# Editing a nanobody against the bacterial beta sliding clamp

A glutamate on one strand of the bacterial beta sliding clamp was the most distinctive residue of this site, cradled in the starting model by the nanobody's CDR2 loop. The clamp is the ring that tethers DNA polymerase to DNA. Nothing here was measured: all structures and binding effects are computational predictions.

Target sequence: MKIQGDYFEMVFPRPDYEFPDYRRILPTSFKTILEVNREELLETVNRSLGADKVRLTREDGVLSITGKIGEGNFTHKVNVAGEGEMKATYNPKFLRDALIAMDSELVTIGFVETNSPLQMTPEDGEGEKYLVMPIRDI

Starting nanobody: QVQLVESGGGLVQAGDSLRLSCAASGRTDSIYLMGWFRQAPGKERERVASIGLKSGSTDYADSVKGRFTISRDNAKRTLYLQMNTLKPEDTAVYYCAAIVETPTRYWGQGTQVTVSS

Backbone model:
């Protein structure tokens, strides 16, 4: 039975860390809101799974996924609708896992800043939220 | 907190034009993205067009590119869909949608468009 309300995945770096109250880490508003086709984004993320990390950048209506496999660099592009800019680094497996957990045609992406969680919600969701923690690279 | 009301649907013949309107009320200053969706009988709902309300960036489904134009009058809080060169395949209930910053999606009640051959 599916529980309606908040649903999300998190990555914690400390294995003995007490599980936090989800409500305290959920954003209440976003500066960047994008709408994207779920299967198109998932297909692009799947092509990126050879990389340990990918950078997502949104400019001029295009979401770019960049990364490195071996010595080779790649850039993949996905059309998105929405407002705001985006730049952050993620584990592509976590992006994939969030996208395959949904059944919707469209996904709404909420983004605040580079080191904050990325939120994805299915277009027809009943309050479901998928959080992907960024990778903090120096 | 946002209400959307569509108008302008009707029965037209193939090749005709039609203009849909969507009046937004409530807390409309929080809207980031608006769009038009449609659903034909027996089919899933599909996105037709969308517009970012701050940038003005637009996106269209391939089936309507070059025929449909989305626009907004910010002063009147109204979203438009100009539909040119209509085809029987465009027959559907057309829905207005808006996404606010939280992000919550709001839907209108829909307006019927019927295109006869």

Numbering runs sequentially along each chain, without an antibody scheme. The glutamate was the clamp's Glu83, hydrogen-bonded by the backbone of nanobody residues 53 to 55 and the hydroxyl of Ser55. CDR1 lay against the clamp's Ile33, Ala81 and Gly82, while CDR3 reached its Phe30 and Glu35. Each mutant was made from and compared with the current lead, initially this design.

## Lys54 to Arg

Changing Lys54 to Arg in CDR2 left predicted affinity about the same, and the edit was not kept. Arginine still rested against the clamp's Glu83 but lacked the backbone hydrogen bond that lysine had made. Either long, basic side chain seemed acceptable beside this acid.

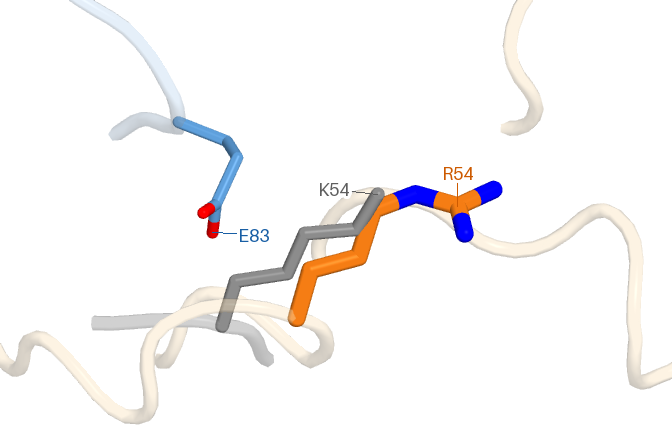
Lys54 to Arg beside target Glu83, with the old side chain gray, the new one orange and target residues blue. The close-ups each come from a single predicted structure, whose polar contacts are dashed; the text counts only contacts that most of the models share.

## Pro103 to Ala and Arg105 to Lys

With Pro103 to Ala and Arg105 to Lys in CDR3, predicted binding was much stronger, and this mutant became the current lead. Alanine kept proline's contact with the clamp's Phe30 but gave up Thr108. Arginine had formed a salt bridge with the clamp's Glu35, whereas lysine paired with both Glu35 and Glu123. That extra pairing may have outweighed a new approach of framework Glu44 to the like-charged target Glu105, though neither edit was tested alone.

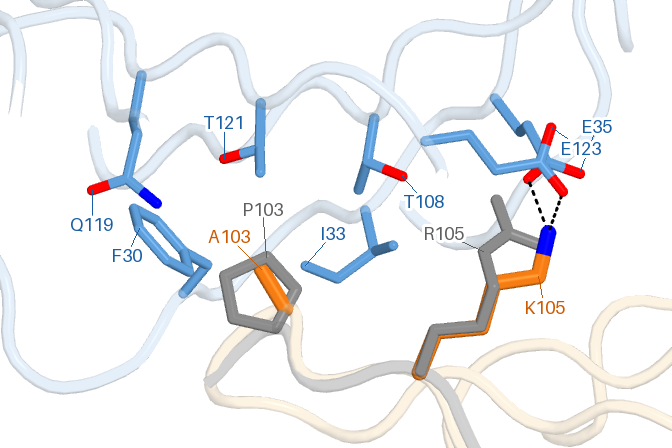
Pro103 to Ala and Arg105 to Lys, with target Phe30, Glu35, Thr108 and Glu123.

## Tyr32 to Lys and Leu33 to Pro

The CDR1 mutant carrying Tyr32 to Lys and Leu33 to Pro scored far below the current lead. It could not be placed reliably on the clamp. Tyrosine had hydrogen-bonded to the backbone of target Phe30 and lain against Lys31, Ile33 and Glu83, while leucine covered Ala81 and Gly82. Losing the ring or constraining the backbone with proline could each have been responsible.

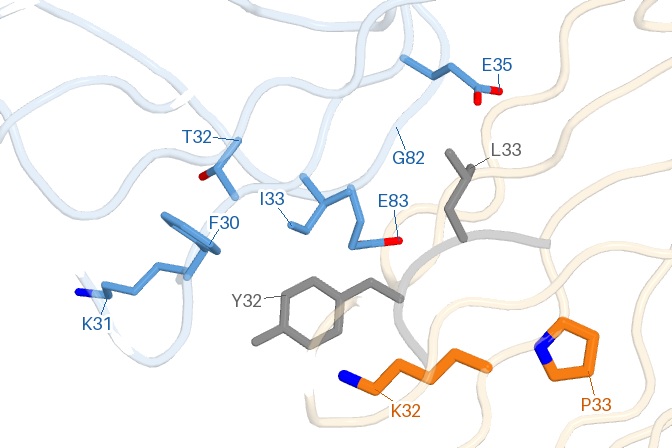
Tyr32 to Lys and Leu33 to Pro, overlaid on the earlier pose near target Phe30, Ile33, Gly82 and Glu83.

## Gly52 to Asn and Ser55 to Asp

Predicted affinity decreased sharply with Gly52 to Asn and Ser55 to Asp in CDR2, and no dependable binding orientation emerged. Glycine had only grazed the clamp's Gly82 and Glu83. Asparagine may have crowded that spot, and aspartate would have put a negative charge where serine had donated a hydrogen bond to Glu83.

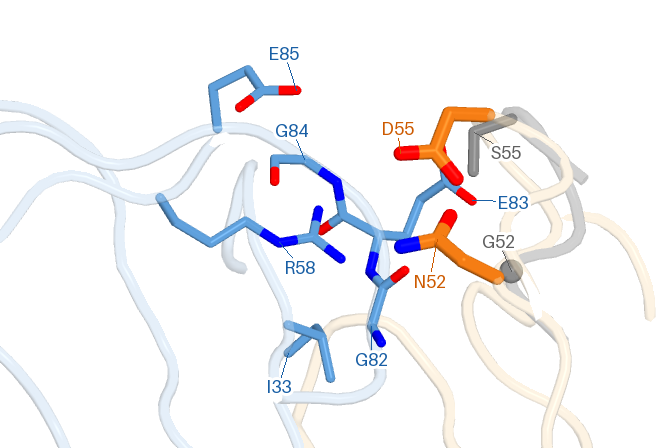
Gly52 to Asn and Ser55 to Asp, superimposed on the earlier pose near target Gly82 and Glu83.

## Leu33 to Lys and Ser55 to Gly

Combining Leu33 to Lys with Ser55 to Gly was predicted to diminish binding greatly. The complex was too uncertain to read new contacts from. Lysine brought charge to the clamp's small, nonpolar Ala81 and Gly82, and glycine removed the hydroxyl serving its Glu83; either could have mattered.

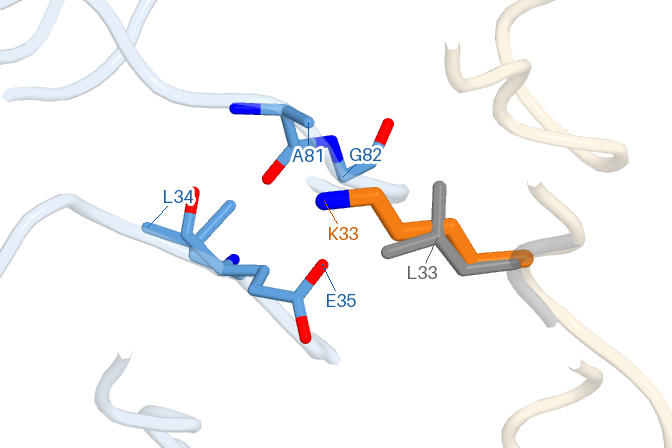
Leu33 to Lys, overlaid on the earlier pose near target Glu35, Ala81 and Gly82.

## Ser55 to Arg and Val100 to Phe

Ser55 to Arg, together with Val100 to Phe in CDR3, made predicted binding much weaker. Arginine kept the backbone hydrogen bond to the clamp's Glu83, but lost serine's side-chain bond and formed no salt bridge. Phenylalanine, like valine, merely brushed target Ile33. Nanobody Leu53 lost its bond to Glu83, and Tyr32 moved its hydrogen bonding from the backbone of target Phe30 to that of Lys31 and Ile33, suggesting that the loops had shifted.

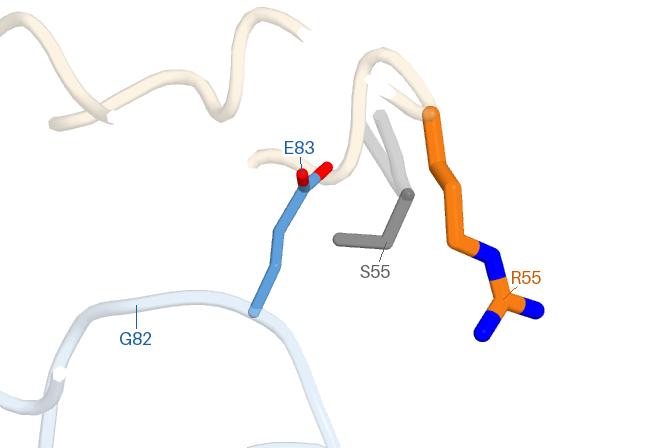
Ser55 to Arg beside target Gly82 and Glu83.

## Thr102 to Ile

Predicted affinity decreased when CDR3 Thr102 became Ile. Threonine had skimmed the clamp's loop from Thr28 to Phe30, and isoleucine settled against Ser29. Nanobody Trp107 gained contact with target Glu123, while Tyr32 lost contact with target Lys31. These exchanges did not clearly explain the decline, although a hydrophobic side chain may suit this rather polar loop less well.

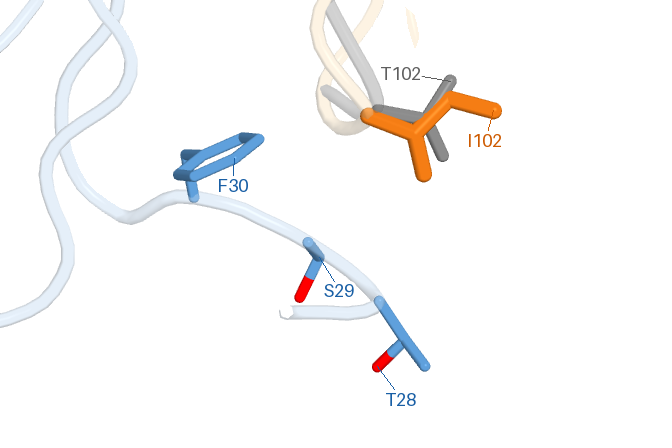
Thr102 to Ile beside target Thr28, Ser29 and Phe30.

## Gly52 to Lys

On its own, Gly52 to Lys scored far below the current lead and gave no trustworthy complex. A positive charge near the clamp's Glu83 might look attractive, but glycine's light contact probably concealed a need for space, or for a backbone shape that other residues adopt poorly.

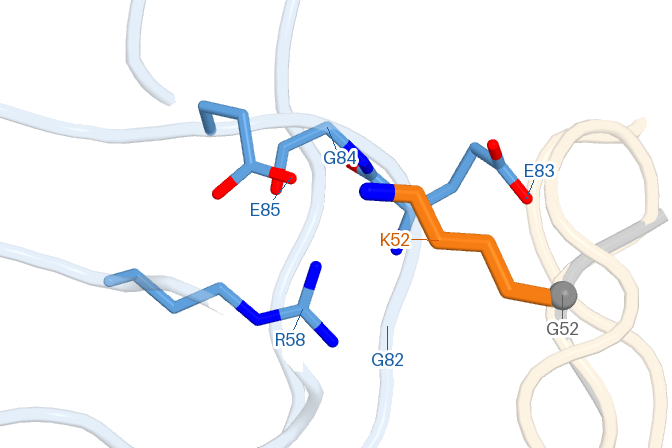
Gly52 to Lys, superimposed on the earlier pose near target Arg58, Gly82 and Glu83.

## Ser50 to Ala and Leu53 to Val

The CDR2 pair Ser50 to Ala and Leu53 to Val was predicted to boost binding, and both edits were carried forward. Local contacts hardly changed: alanine still grazed the clamp's Ala81, and valine kept the backbone bond to its Glu83. Elsewhere, framework Arg47 gained a salt bridge with target Glu35, and Glu44 no longer sat close to target Glu105. The smaller side chains may have let the nanobody seat differently, but their contributions could not be separated.

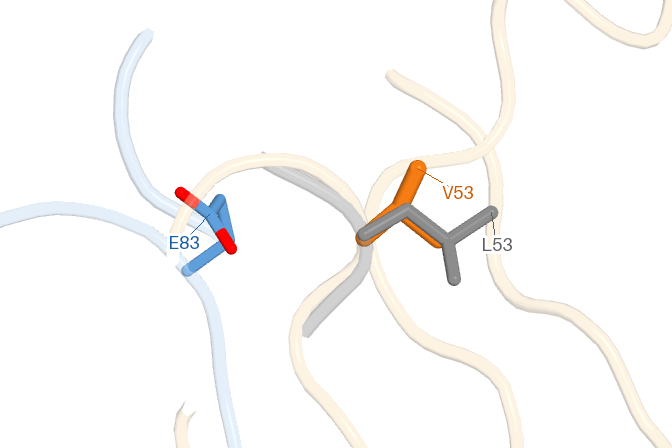
Leu53 to Val beside target Glu83.

## Leu33 to Tyr and Val53 to Ile

Predicted binding was far weaker with Leu33 to Tyr and Val53 to Ile. Tyrosine retained leucine's contacts with the clamp's Ala81 and Gly82 and added a hydrogen bond to Glu35, while isoleucine kept the backbone bond to Glu83. However, nanobody Ile99 lost contact with Glu35, and Glu44 again approached target Glu105. The added bulk may have disturbed the fit more than a new hydrogen bond could repay.

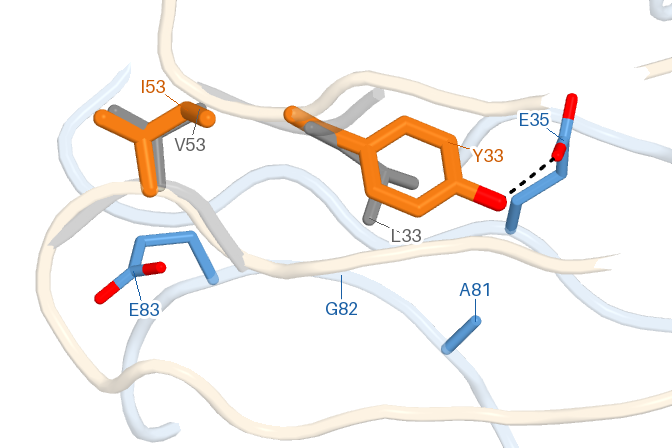
Leu33 to Tyr and Val53 to Ile, with target Glu35, Ala81, Gly82 and Glu83.

## Tyr32 to Asp and Gly52 to Pro

Tyr32 to Asp with Gly52 to Pro brought a large decrease in predicted affinity. Aspartate still touched the clamp's Ile33, but lost the bond to Phe30 and put its charge near Glu83. Proline pressed against target Gly82 and Glu83, neighboring Val53 lost its backbone bond, and Glu44 neared target Glu105. Repulsion and a distorted CDR2 were both plausible causes.

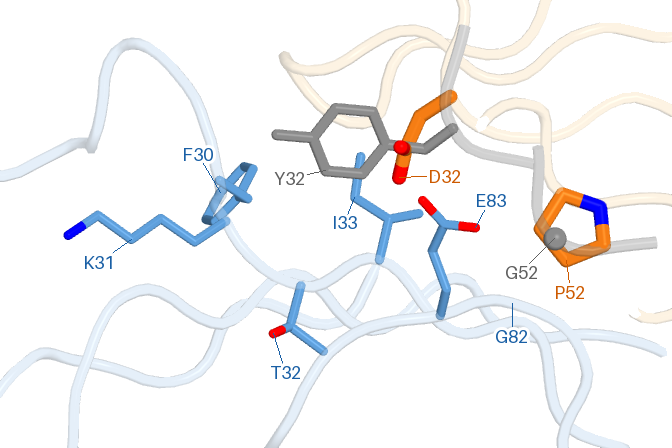
Tyr32 to Asp and Gly52 to Pro, with target Phe30, Ile33, Gly82 and Glu83.

## Ile99 to Phe

Replacing CDR3 Ile99 with Phe was predicted to diminish binding severely, and the nanobody's placement became uncertain. Isoleucine had nestled among the clamp's Ile33, Glu35 and Thr108. Phenylalanine is also hydrophobic, so the likely problem was fitting a larger, flat ring into that space.

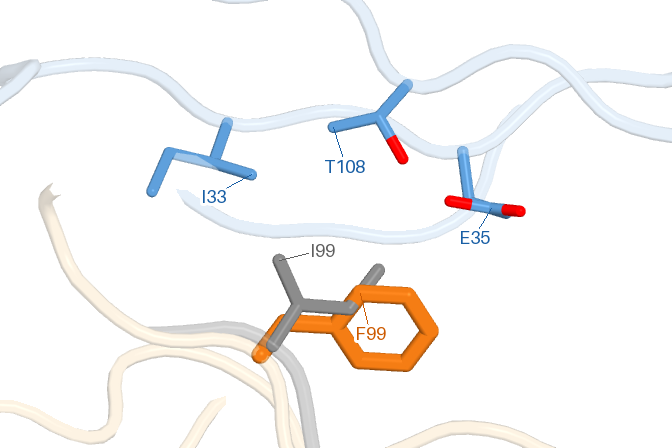
Ile99 to Phe among target Ile33, Glu35 and Thr108.

## Asp59 to Tyr

Predicted affinity increased with Asp59 to Tyr in CDR2, making this mutant the current lead. Aspartate had scarcely reached the clamp's Ala81, whereas tyrosine packed against it, and framework Arg47 gained a hydrogen bond to the backbone of target Glu35. A neutral ring probably suited the alanine's methyl group better than a short acid did.

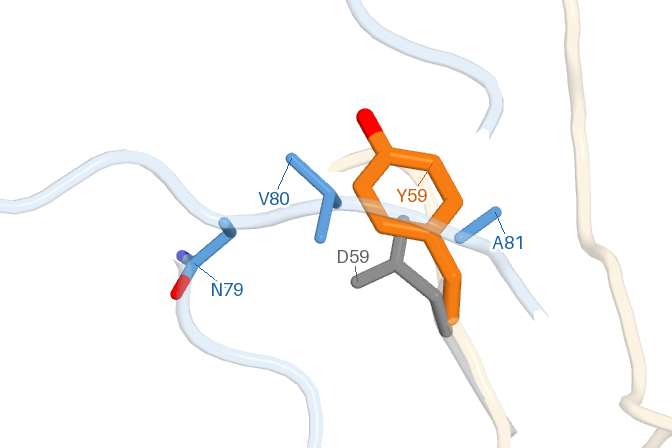
Asp59 to Tyr beside target Asn79, Val80 and Ala81.

## Tyr32 to Asn and Gly52 to Tyr

The mutant with Tyr32 to Asn and Gly52 to Tyr scored far below the current lead. No convincing arrangement of the two proteins was found. Asparagine was probably too short to span the clamp's Phe30, Ile33 and Glu83 as tyrosine had, though filling position 52 could have been enough by itself.

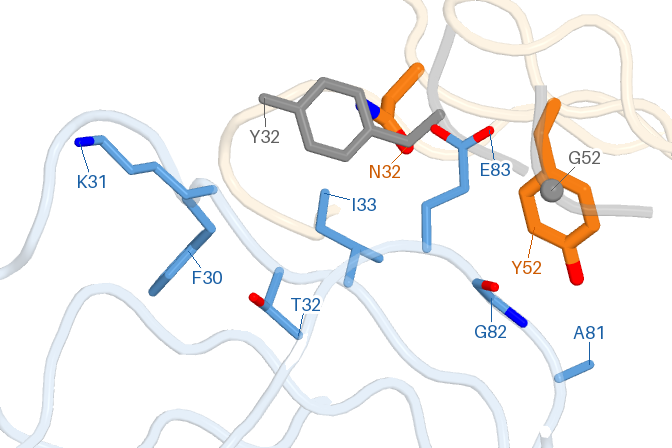
Tyr32 to Asn and Gly52 to Tyr, overlaid on the earlier pose near target Phe30, Ile33, Gly82 and Glu83.

## Ser55 to Tyr

Ser55 to Tyr alone made predicted binding much weaker. The ring lay against the clamp's Glu83 and the backbone bond survived, but the side-chain hydrogen bond disappeared. Val53 lost its bond to Glu83, Ile99 left target Glu35, and Tyr32 shifted as it had in the Arg55 mutant. A hydroxyl apparently had to sit close to the backbone to serve here.

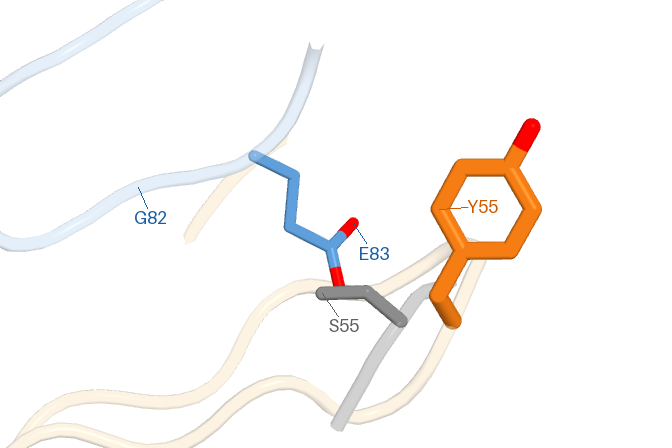
Ser55 to Tyr beside target Gly82 and Glu83.

## Thr102 to Gly and Ala103 to Tyr

Predicted affinity decreased steeply with Thr102 to Gly and Ala103 to Tyr, leaving no reliable model of the contacts. Glycine may have loosened CDR3 beside the clamp's Ser29, or tyrosine may have been too large where alanine had met its Phe30.

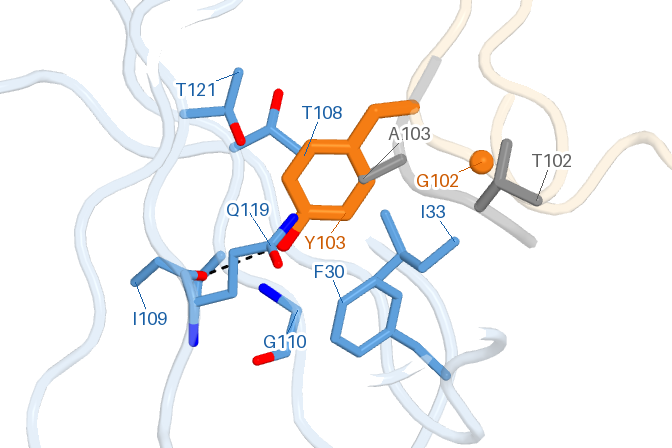
Ala103 to Tyr and Thr102 to Gly, with target Phe30, Ile33, Thr108 and Gln119.

## The overall best design

The best design carried Ser50 to Ala, Leu53 to Val, Asp59 to Tyr, Pro103 to Ala and Arg105 to Lys. Its predicted binding was much stronger than at the start, and its interface was modelled with confidence. Framework Arg45 formed a salt bridge with target Asp124, although Glu44 again lay near target Glu105.

Final nanobody: QVQLVESGGGLVQAGDSLRLSCAASGRTDSIYLMGWFRQAPGKERERVAAIGVKSGSTYYADSVKGRFTISRDNAKRTLYLQMNTLKPEDTAVYYCAAIVETATKYWGQGTQVTVSS

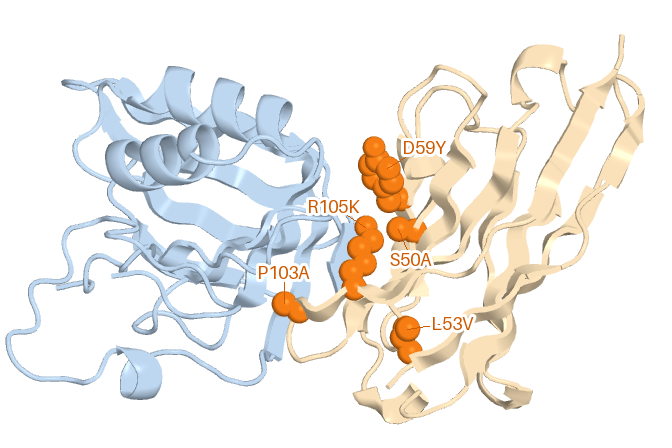
The final complex, with the target pale blue, the nanobody pale orange and side chains that differ from the start as orange spheres.

## What this target wants from a binder

The predictions favored a compact CDR2 around the clamp's Glu83, with glycine at 52, backbone hydrogen bonds from 53 to 55, and serine's short hydroxyl at 55. Lysine and arginine did about equally well at 54. They also favored basic side chains at 47 and 105 for target Glu35 and Glu123, a branched aliphatic residue at 99, and tyrosine at 59 over target Ala81. Nanobody Phe37 and Arg47 covered target Leu106, and Glu101 paired backbones with target Phe30.

Tyr32 and Leu33 looked worth preserving, as did the smaller residues introduced at 50, 53 and 103, although all were changed only in pairs. The predictions argued against a side chain at 52, bulky rings at 55 or 99, isoleucine at 102, and probably acids near the clamp's Glu83. An added contact was no guarantee of stronger predicted binding when neighboring ones were lost.